The target is a ribonuclease inhibitor-like protein from Siluroidei.

Target sequence, possibly a single domain: MTELYLSYNNVGDSGVKSLSAVMENPQCKLEILRLWKCGVSDEGCAALTSALRSNPSHLRKLNLSENKIGDSGKKLLSALKDDEHYKLQTLQ

Starting nanobody, numbered sequentially along the chain: QVQLQESGGGLVQAGGSLRLSCAASERTFSIFLMGWFRQGPGKEREFAAAILRFAPTTYYADSVKGRFTISRDNDKNTVYLQMNSLKPDDTAVYYCAAGEGVHLGYLHRPPPYGYWGQGTQVTVSS

Backbone model:
Amino acid sequence: MTELYLSYNNVGDSGVKSLSAVMENPQCKLEILRLWKCGVSDEGCAALTSALRSNPSHLRKLNLSENKIGDSGKKLLSALKDDEHYKLQTLQ
Amino acid sequence: QVQLQESGGGLVQAGGSLRLSCAASERTFSIFLMGWFRQGPGKEREFAAAILRFAPTTYYADSVKGRFTISRDNDKNTVYLQMNSLKPDDTAVYYCAAGEGVHLGYLHRPPPYGYWGQGTQVTVSS
């Protein structure tokens, strides 16, 4: 099981963009991503959800709680929850 | 399967410097943590440094902080350890380690690291 427990770190949108560039490749088998309180905004959410569209089969748990996500980010995340092609079991 | 190859070890006088390299055998899309451990004569393997693939975040053992610098080249799947102001106590076999997962509370412990190199000897003479 591949897990990134990065919570409470200054990852930011820049870090999420870098991580998303790795995650968009279907050979990346990341299953758990914990980004609680990491300074992520709507820009980071867009990068992350775009990567997941390219690699939908592996991520099972995503925690983005206590970040700076506004309405556009929430809409992108809601779309992930509604689509059964993603393997997400938990989205916070 | 990921294989790690260390290089750059050798004999150096106290106060000197060495640069270790660790290259992964292939591009590794699930390796998010790389680091260095060391094992001195008669001692247990201990953490030296770690780096995340996707952020400028680095971690150091207190015994090497300020003297060692870990860095990475993600395009080459390579991590480096620049070791300055070397002391005889730094004499050890240095192991490159890599993990598919990251848990920030456990970076200093071996279990998060699923892949290990063969080790390279560093000897610091007085």

All structures and binding effects here are predicted by a model, and experiments might show otherwise.

## Candidate 1: CDR1

With the nanobody mutations F29→M and F32→Y, predicted affinity decreases relative to the starting design, which remains the baseline. Its F29 rests against target loop residues N25, Q27 and C28, while F32 sits among the target's T2, L4, L19, V22, C28 and L30. The mutant cannot be placed reliably, so its contacts are unknown. Losing one ring and adding a hydroxyl to the other, in largely nonpolar surroundings, could both be costly.

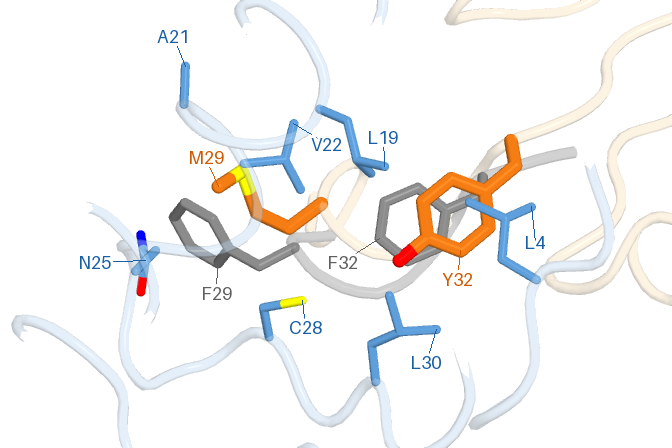
F32→Y and F29→M near target L4, L19, V22, N25 and C28, with old side chains gray, new ones orange and target residues blue. Only one of the repeated predictions is pictured each time, with dashes for its possible hydrogen bonds; the text follows the consensus of the predictions, so the two can differ.

## Candidate 2: CDR2 and CDR3

The pair L52→R and V102→A is disfavored by the calculation. In the baseline, L52 grazes target L6. V102 forms backbone hydrogen bonds with E3 and Y5 of the target strand, and its side chain meets L4 and L6. No dependable binding arrangement emerges. Alanine may cover those leucines too thinly, and arginine would bring charge close to one of them.

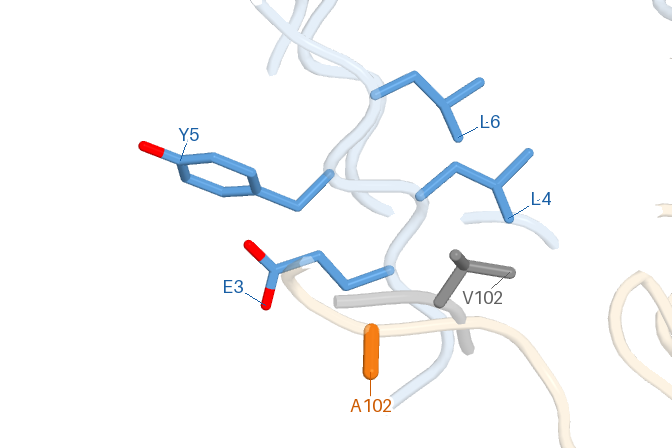
V102→A beside target E3, L4, Y5 and L6, with the variant laid onto the earlier design's pose.

## Candidate 3: CDR2 and CDR3

Combining L52→Y, R53→Y, Y59→T and V102→I makes computed binding go down. The original R53 lies against target V22, and Y59 brushes target N9. Isoleucine keeps valine's strand-friendly branching but needs more room, as does tyrosine in place of leucine. With the new complex uncertain, no single mutation can be blamed.

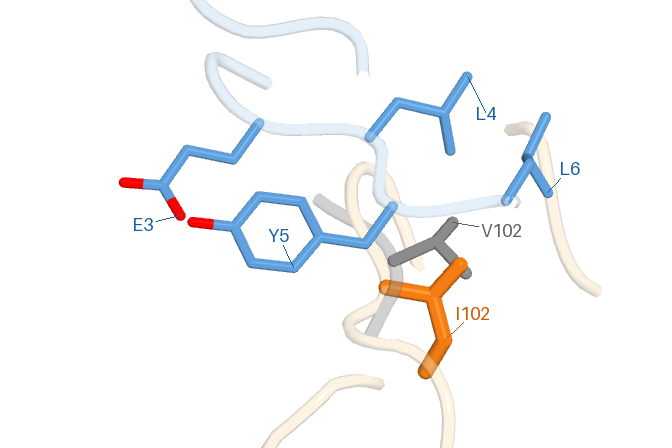
V102→I next to target E3, L4, Y5 and L6.

## Candidate 4: all three CDRs

A nanobody carrying F32→V, F54→Y, V102→I and L104→F is expected to be a weaker binder. Baseline F54 bridges target strand residues L4 and L6 and helix residues S18 and L19, while L104 touches L6 and N9. All the mutations reshape side chains that meet target leucines, so disturbed hydrophobic packing is plausible, although the model settles on no clear complex.

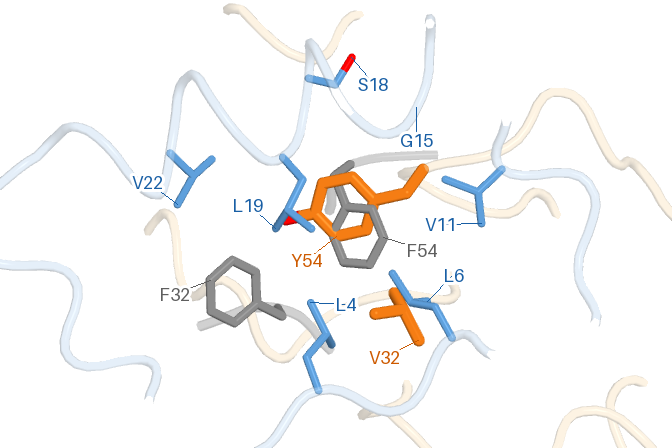
F54→Y and F32→V among target L4, L6, S18, L19 and V22.

## Candidate 5: CDR1

The modelled interface deteriorates with F29→Y and S30→F. The nanobody's S30 hydrogen bonds to the backbone of target K29, something a phenylalanine side chain cannot do, and tyrosine adds a hydroxyl to the ring lying against the same target loop. The mutant's placement is unresolved, leaving the lost bond as only a possible explanation.

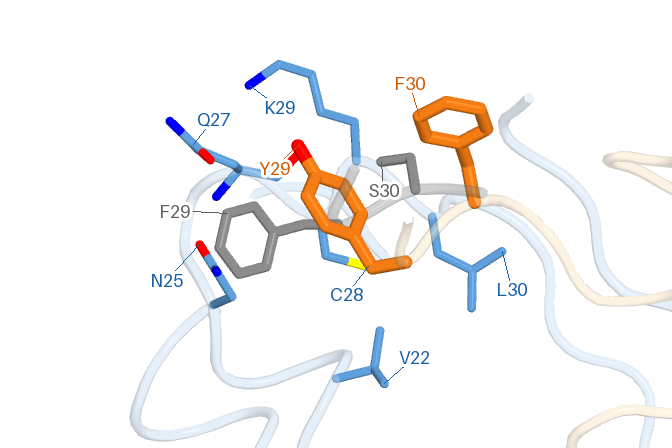
F29→Y and S30→F by target N25, Q27, C28 and K29.

## Candidate 6: CDR2 and CDR3

Predicted affinity decreases when L52→W, F54→V, G101→N and H103→D are made together. In the baseline, G101 skims target T2, E3 and L4, and H103 leans on target Y5. Aspartate could be repelled by the nearby E3, and valine offers far less surface than the ring at 54. Both ideas are tentative, since no trustworthy complex is obtained.

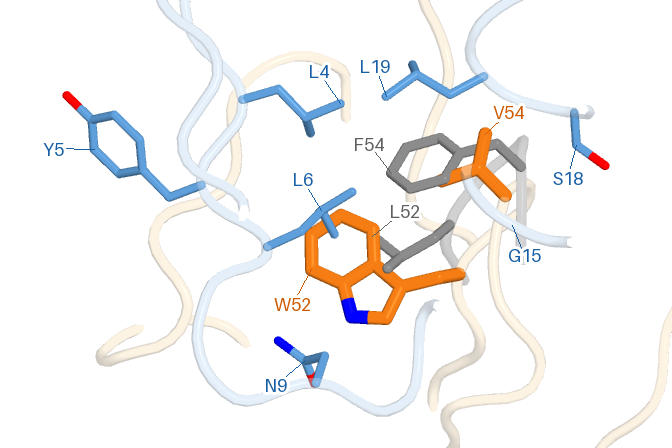
F54→V and L52→W near target L4, L6, S18 and L19.

## Candidate 7: CDR2

For R53→Q with F54→H, computed binding goes down, and the starting design is still the baseline. Glutamine shortens the side chain beside target V22. Histidine keeps a ring at 54, but a smaller, more polar one that probably suits target L4, L6 and L19 less well. The model cannot position this candidate with any certainty.

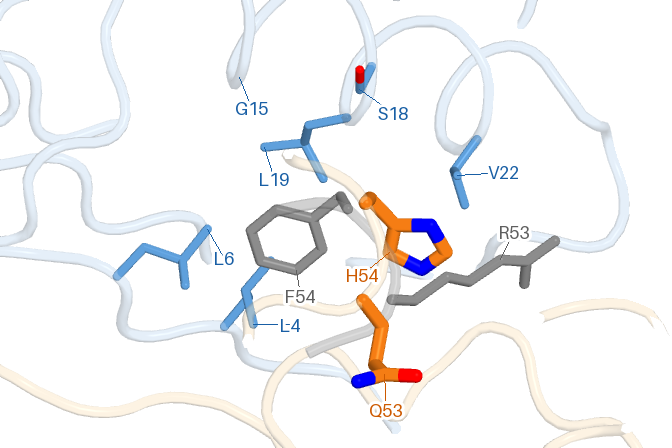
F54→H and R53→Q facing target L4, L6, L19 and V22.

## Candidate 8: CDR1 and CDR2

With S30→N and T57→N, the modelled interface improves, and this candidate becomes the baseline. The nanobody's N30 keeps serine's hydrogen bond to the backbone of target K29, adds one to the backbone of Q27 and rests against C28, which F32 no longer touches. An amide reaches farther than a hydroxyl and can both donate and accept, which suits exposed loop backbone. Position 57 has no persistent contact before or after, so N30 is the likelier contributor, though it is not tested alone.

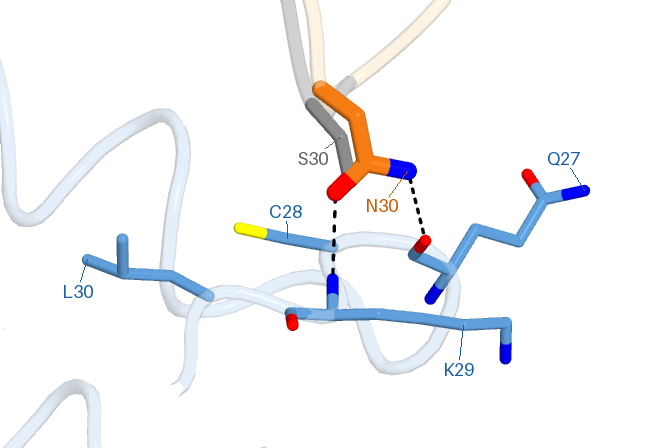
S30→N alongside target Q27, C28, K29 and L30.

## Candidate 9: CDR2 and CDR3

The set R53→T, E100→S, G101→I and L104→I is strongly favored by the calculation, and all four are carried forward. Where E100 only skimmed the target, S100 touches T2 and forms a backbone hydrogen bond with E3. I104 retains leucine's contacts with target L6 and N9 and adds a backbone bond to Y5. Like the glycine before it, I101 makes only light contact, and position 53 has no steady partner in either design.

Elsewhere, N30 gains contact with target T2, L52 settles against L6 and Y59 hydrogen bonds to N9, while F32 loses V22. CDR3 now pairs with a longer stretch of the target strand. Strand-favoring isoleucines and the removal of a negative charge near target E3 may both help, but their shares cannot be separated.

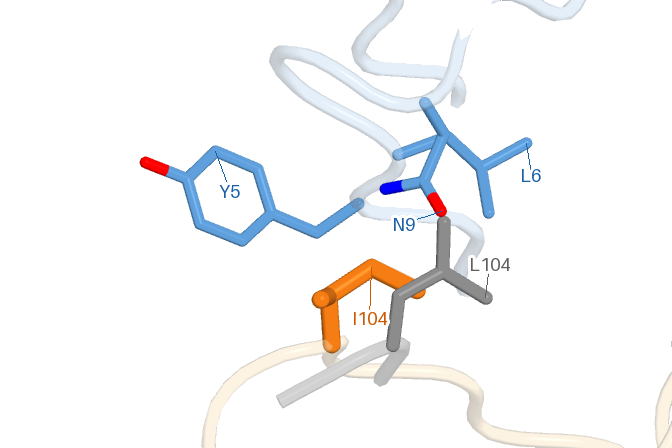
L104→I beside target Y5, L6 and N9.

## Candidate 10: CDR2 and CDR3

Predicted affinity decreases sharply with F54→Y and H103→R. Y54 keeps target L19 and reaches V22, but gives up L4, L6 and S18. R103 stays against target Y5 and replaces the baseline histidine's hydrogen bond to E3 with a salt bridge. Meanwhile, I104 loses its backbone bond to Y5, and Y59 its packing with N9. The new charge pair apparently cannot offset a shifted ring and shorter strand pairing.

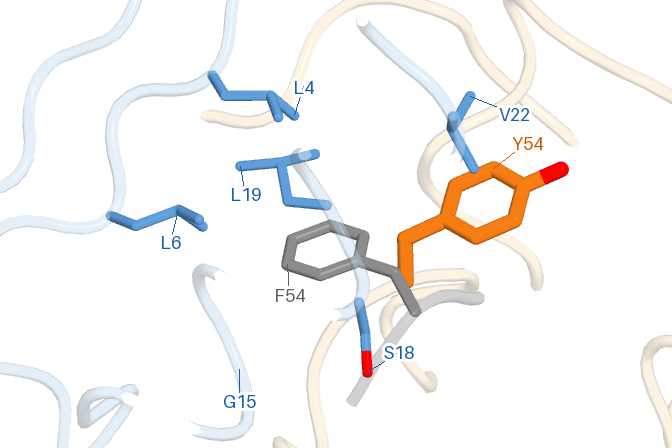
F54→Y among target L4, L6, S18, L19 and V22.

## Candidate 11: CDR1 and CDR3

Introducing F32→V and I101→H gives what is expected to be a much weaker binder. Baseline F32 reaches target L4, L19 and L30, whereas I101 only brushes M1 and E3. No reliable complex is found. Valine may leave a gap among the leucines, though histidine could also unsettle the CDR3 strand.

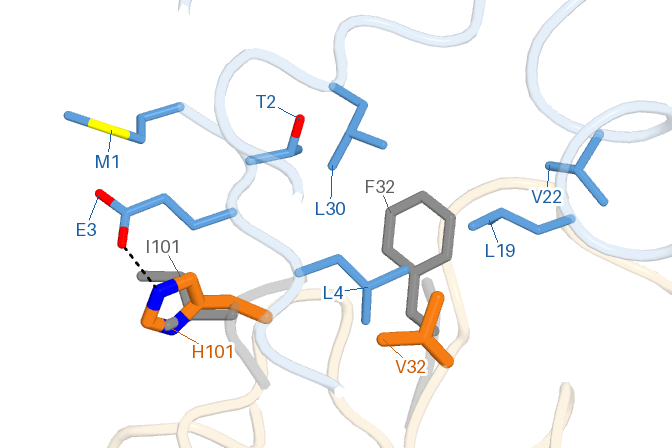
F32→V and I101→H near target M1, E3, L4, L19 and L30.

## Candidate 12: CDR3

Computed binding goes up with G105→E and L107→R, making this the new baseline. Neither position touches the target consistently, before or after. Nearby, I101 sits more firmly against target E3, and I104 loses contact with N9. These small shifts do not explain the gain, which might come indirectly from the shape of the loop.

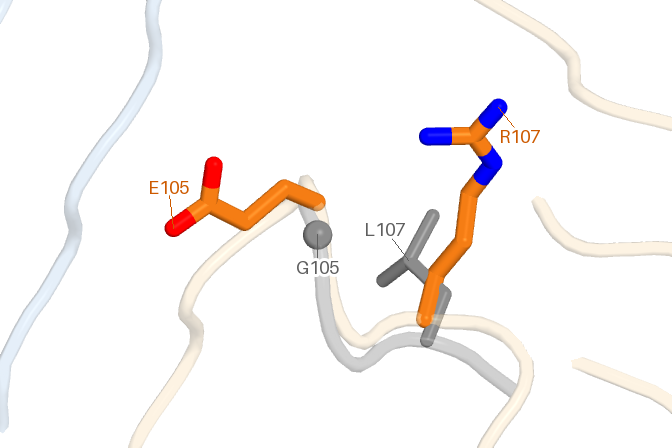
G105→E and L107→R, with no target residue close enough to be drawn.

## Candidate 13: CDR1

The calculation disfavors F29→N with N30→F. The nanobody's N29 keeps contact with target V22, N25 and C28 but not Q27. F30 merely grazes target T2, forfeiting the contact with C28 and the hydrogen bonds to the Q27 and K29 backbone. As in candidate 5, phenylalanine at 30 accompanies a decline, suggesting that this position needs a polar side chain. Both candidates also alter 29, however.

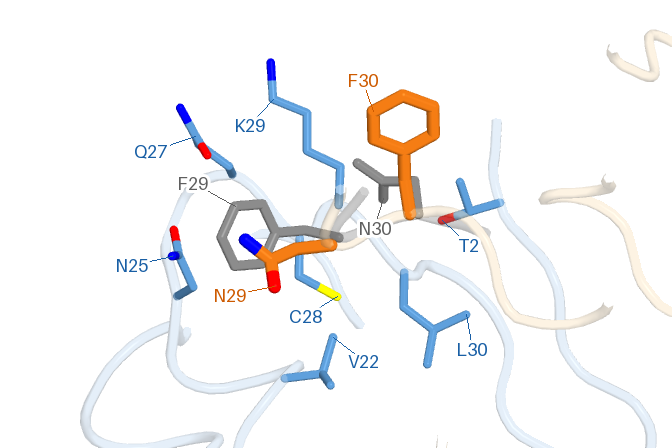
F29→N and N30→F against target T2, V22, N25, Q27, C28 and K29.

## Candidate 14: all three CDRs

The modelled interface deteriorates severely under N30→W, F32→L, N57→Q and I101→F. Tryptophan is unlikely to reproduce asparagine's bonds to the target loop, and leucine, though hydrophobic, lacks the broad face of F32. In the baseline, N57 lightly touches target N9, N10 and V11, and I101 lies against M1 and E3. The mutant's position is too uncertain to show which contacts survive.

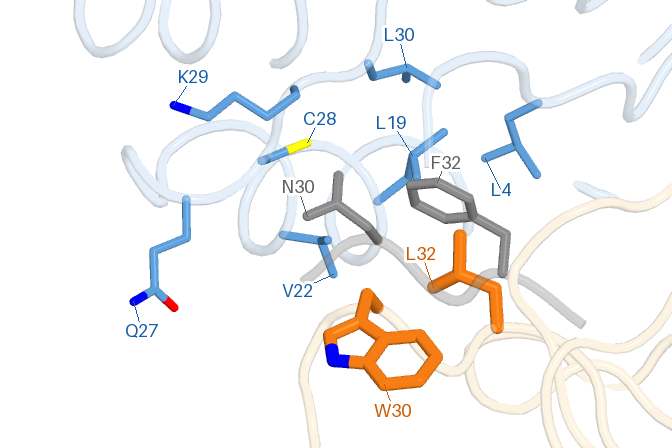
F32→L and N30→W near target L4, L19, Q27, K29 and L30.

## Candidate 15: CDR1 and CDR3

With T28→N and R109→L, predicted affinity is essentially unchanged, and the baseline is kept. Neither nanobody position has a lasting target contact in either form, which is consistent with their tolerating these substitutions.

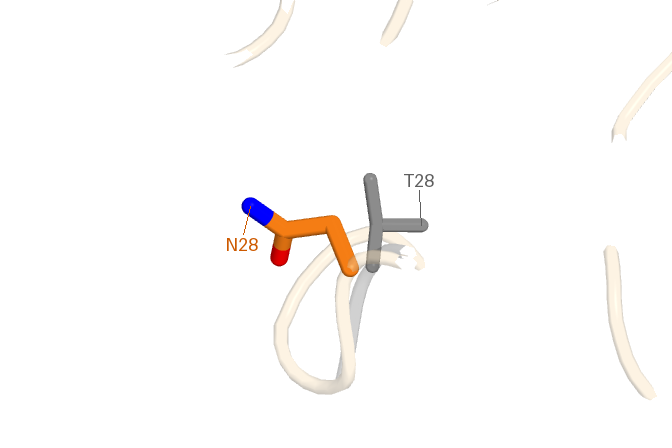
T28→N, with no target residue near enough to be drawn.

## Candidate 16: all three CDRs

Together, F29→S, F32→Y, Y59→M and V102→G make computed binding go down steeply. They remove the ring beside target V22 and C28, add a hydroxyl among the target leucines and eliminate the group that hydrogen bonds to target N9. Glycine also removes the side chain against target L4 and may loosen the strand pairing. Any of these could matter, and the model offers no credible complex to distinguish them.

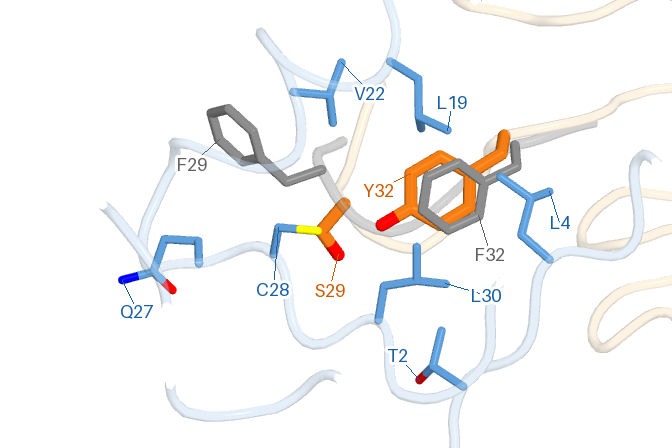
F32→Y and F29→S by target L4, L19, V22, Q27, C28 and L30.

## Candidate 17: all three CDRs

The combination F32→W, L52→Q, S100→T and I104→V is heavily disfavored by the calculation. W32 keeps the target leucines and trades T2 for V22 and C28. T100 and V104 preserve the backbone bonds, and T100 also touches target T2. However, Q52 only skims target L6, Y59 loses its packing with N9, and H103 loses its hydrogen bond to E3. The larger ring may displace neighboring loops, or glutamine may suit L6 poorly, but the contacts only partly explain so large a drop.

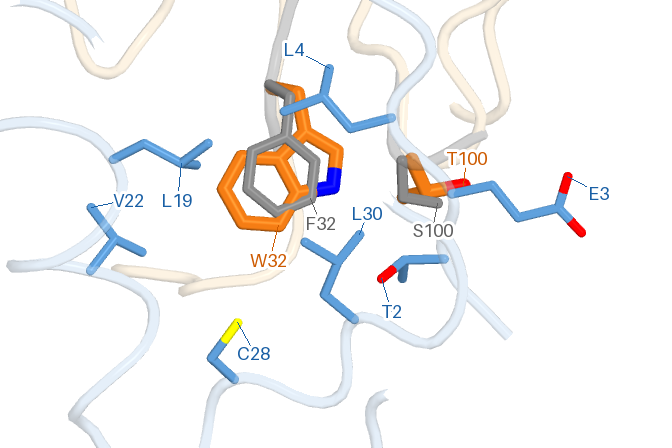
F32→W and S100→T near target T2, E3, L4, L19, V22 and L30.

## Candidate 18: CDR3

With S100→G and H103→W, the nanobody is expected to be a far weaker binder. G100 loses serine's backbone bond to target E3, and W103 makes no steady contact where histidine bonded to E3 and leaned on Y5. N30 also loses contact with target T2. Glycine has the necessary backbone groups, so its flexibility, or the bulk of tryptophan, may be pulling CDR3 away from the strand.

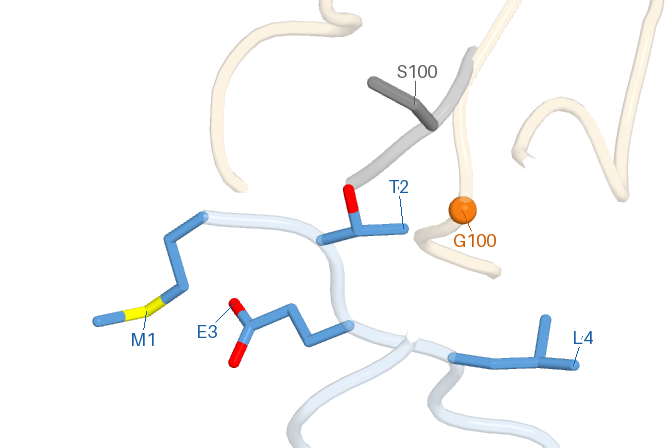
S100→G next to target M1, T2, E3 and L4.

## What the predictions favor

The best design is candidate 12, which has a confidently modelled interface and is predicted to bind far more strongly than the starting nanobody. It carries S30→N, R53→T, T57→N, E100→S, G101→I, L104→I, G105→E and L107→R.

Its sequence: QVQLQESGGGLVQAGGSLRLSCAASERTFNIFLMGWFRQGPGKEREFAAAILTFAPNTYYADSVKGRFTISRDNDKNTVYLQMNSLKPDDTAVYYCAAGSIVHIEYRHRPPPYGYWGQGTQVTVSS

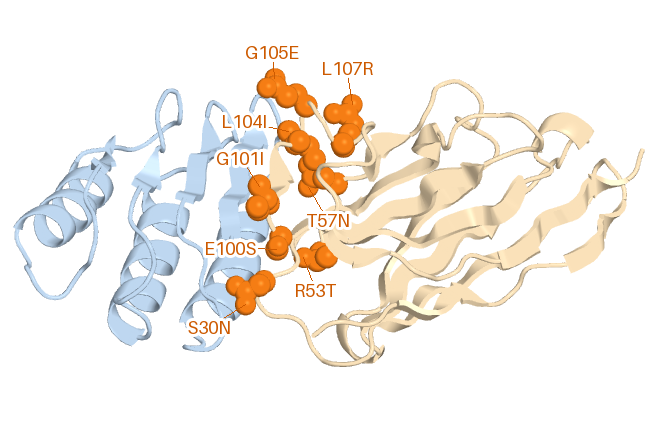
The whole final complex, with the target pale blue, the nanobody pale orange and side chains that differ from the start as orange spheres.

The predictions favor a CDR3 that pairs with the target strand, bonding through the backbones of S100, V102 and I104 to target E3 and Y5. The preferred pattern has a small polar residue at 100, branched hydrophobic residues at 101, 102 and 104, and histidine at 103 to meet the E3 and Y5 side chains.

The target's nonpolar patch between strand and helix, around L4, L19 and L30, is best served by phenylalanines at nanobody positions 32 and 54, with L52 covering target L6. At the margins, the nanobody's F29 lies against target V22 and the adjoining loop, the amide of N30 bonds to that loop's backbone, and Y59 bonds to target N9.

The calculations argue against resizing the three phenylalanines or making them more polar, placing bulky aromatics at 30, putting glycine at 100 or 102, and replacing L52, V102 or H103. Because mutations always come in groups here, these cautions are inferences about individual positions. An added salt bridge or a larger ring does not ensure higher predicted affinity when strand pairing or neighboring contacts are lost.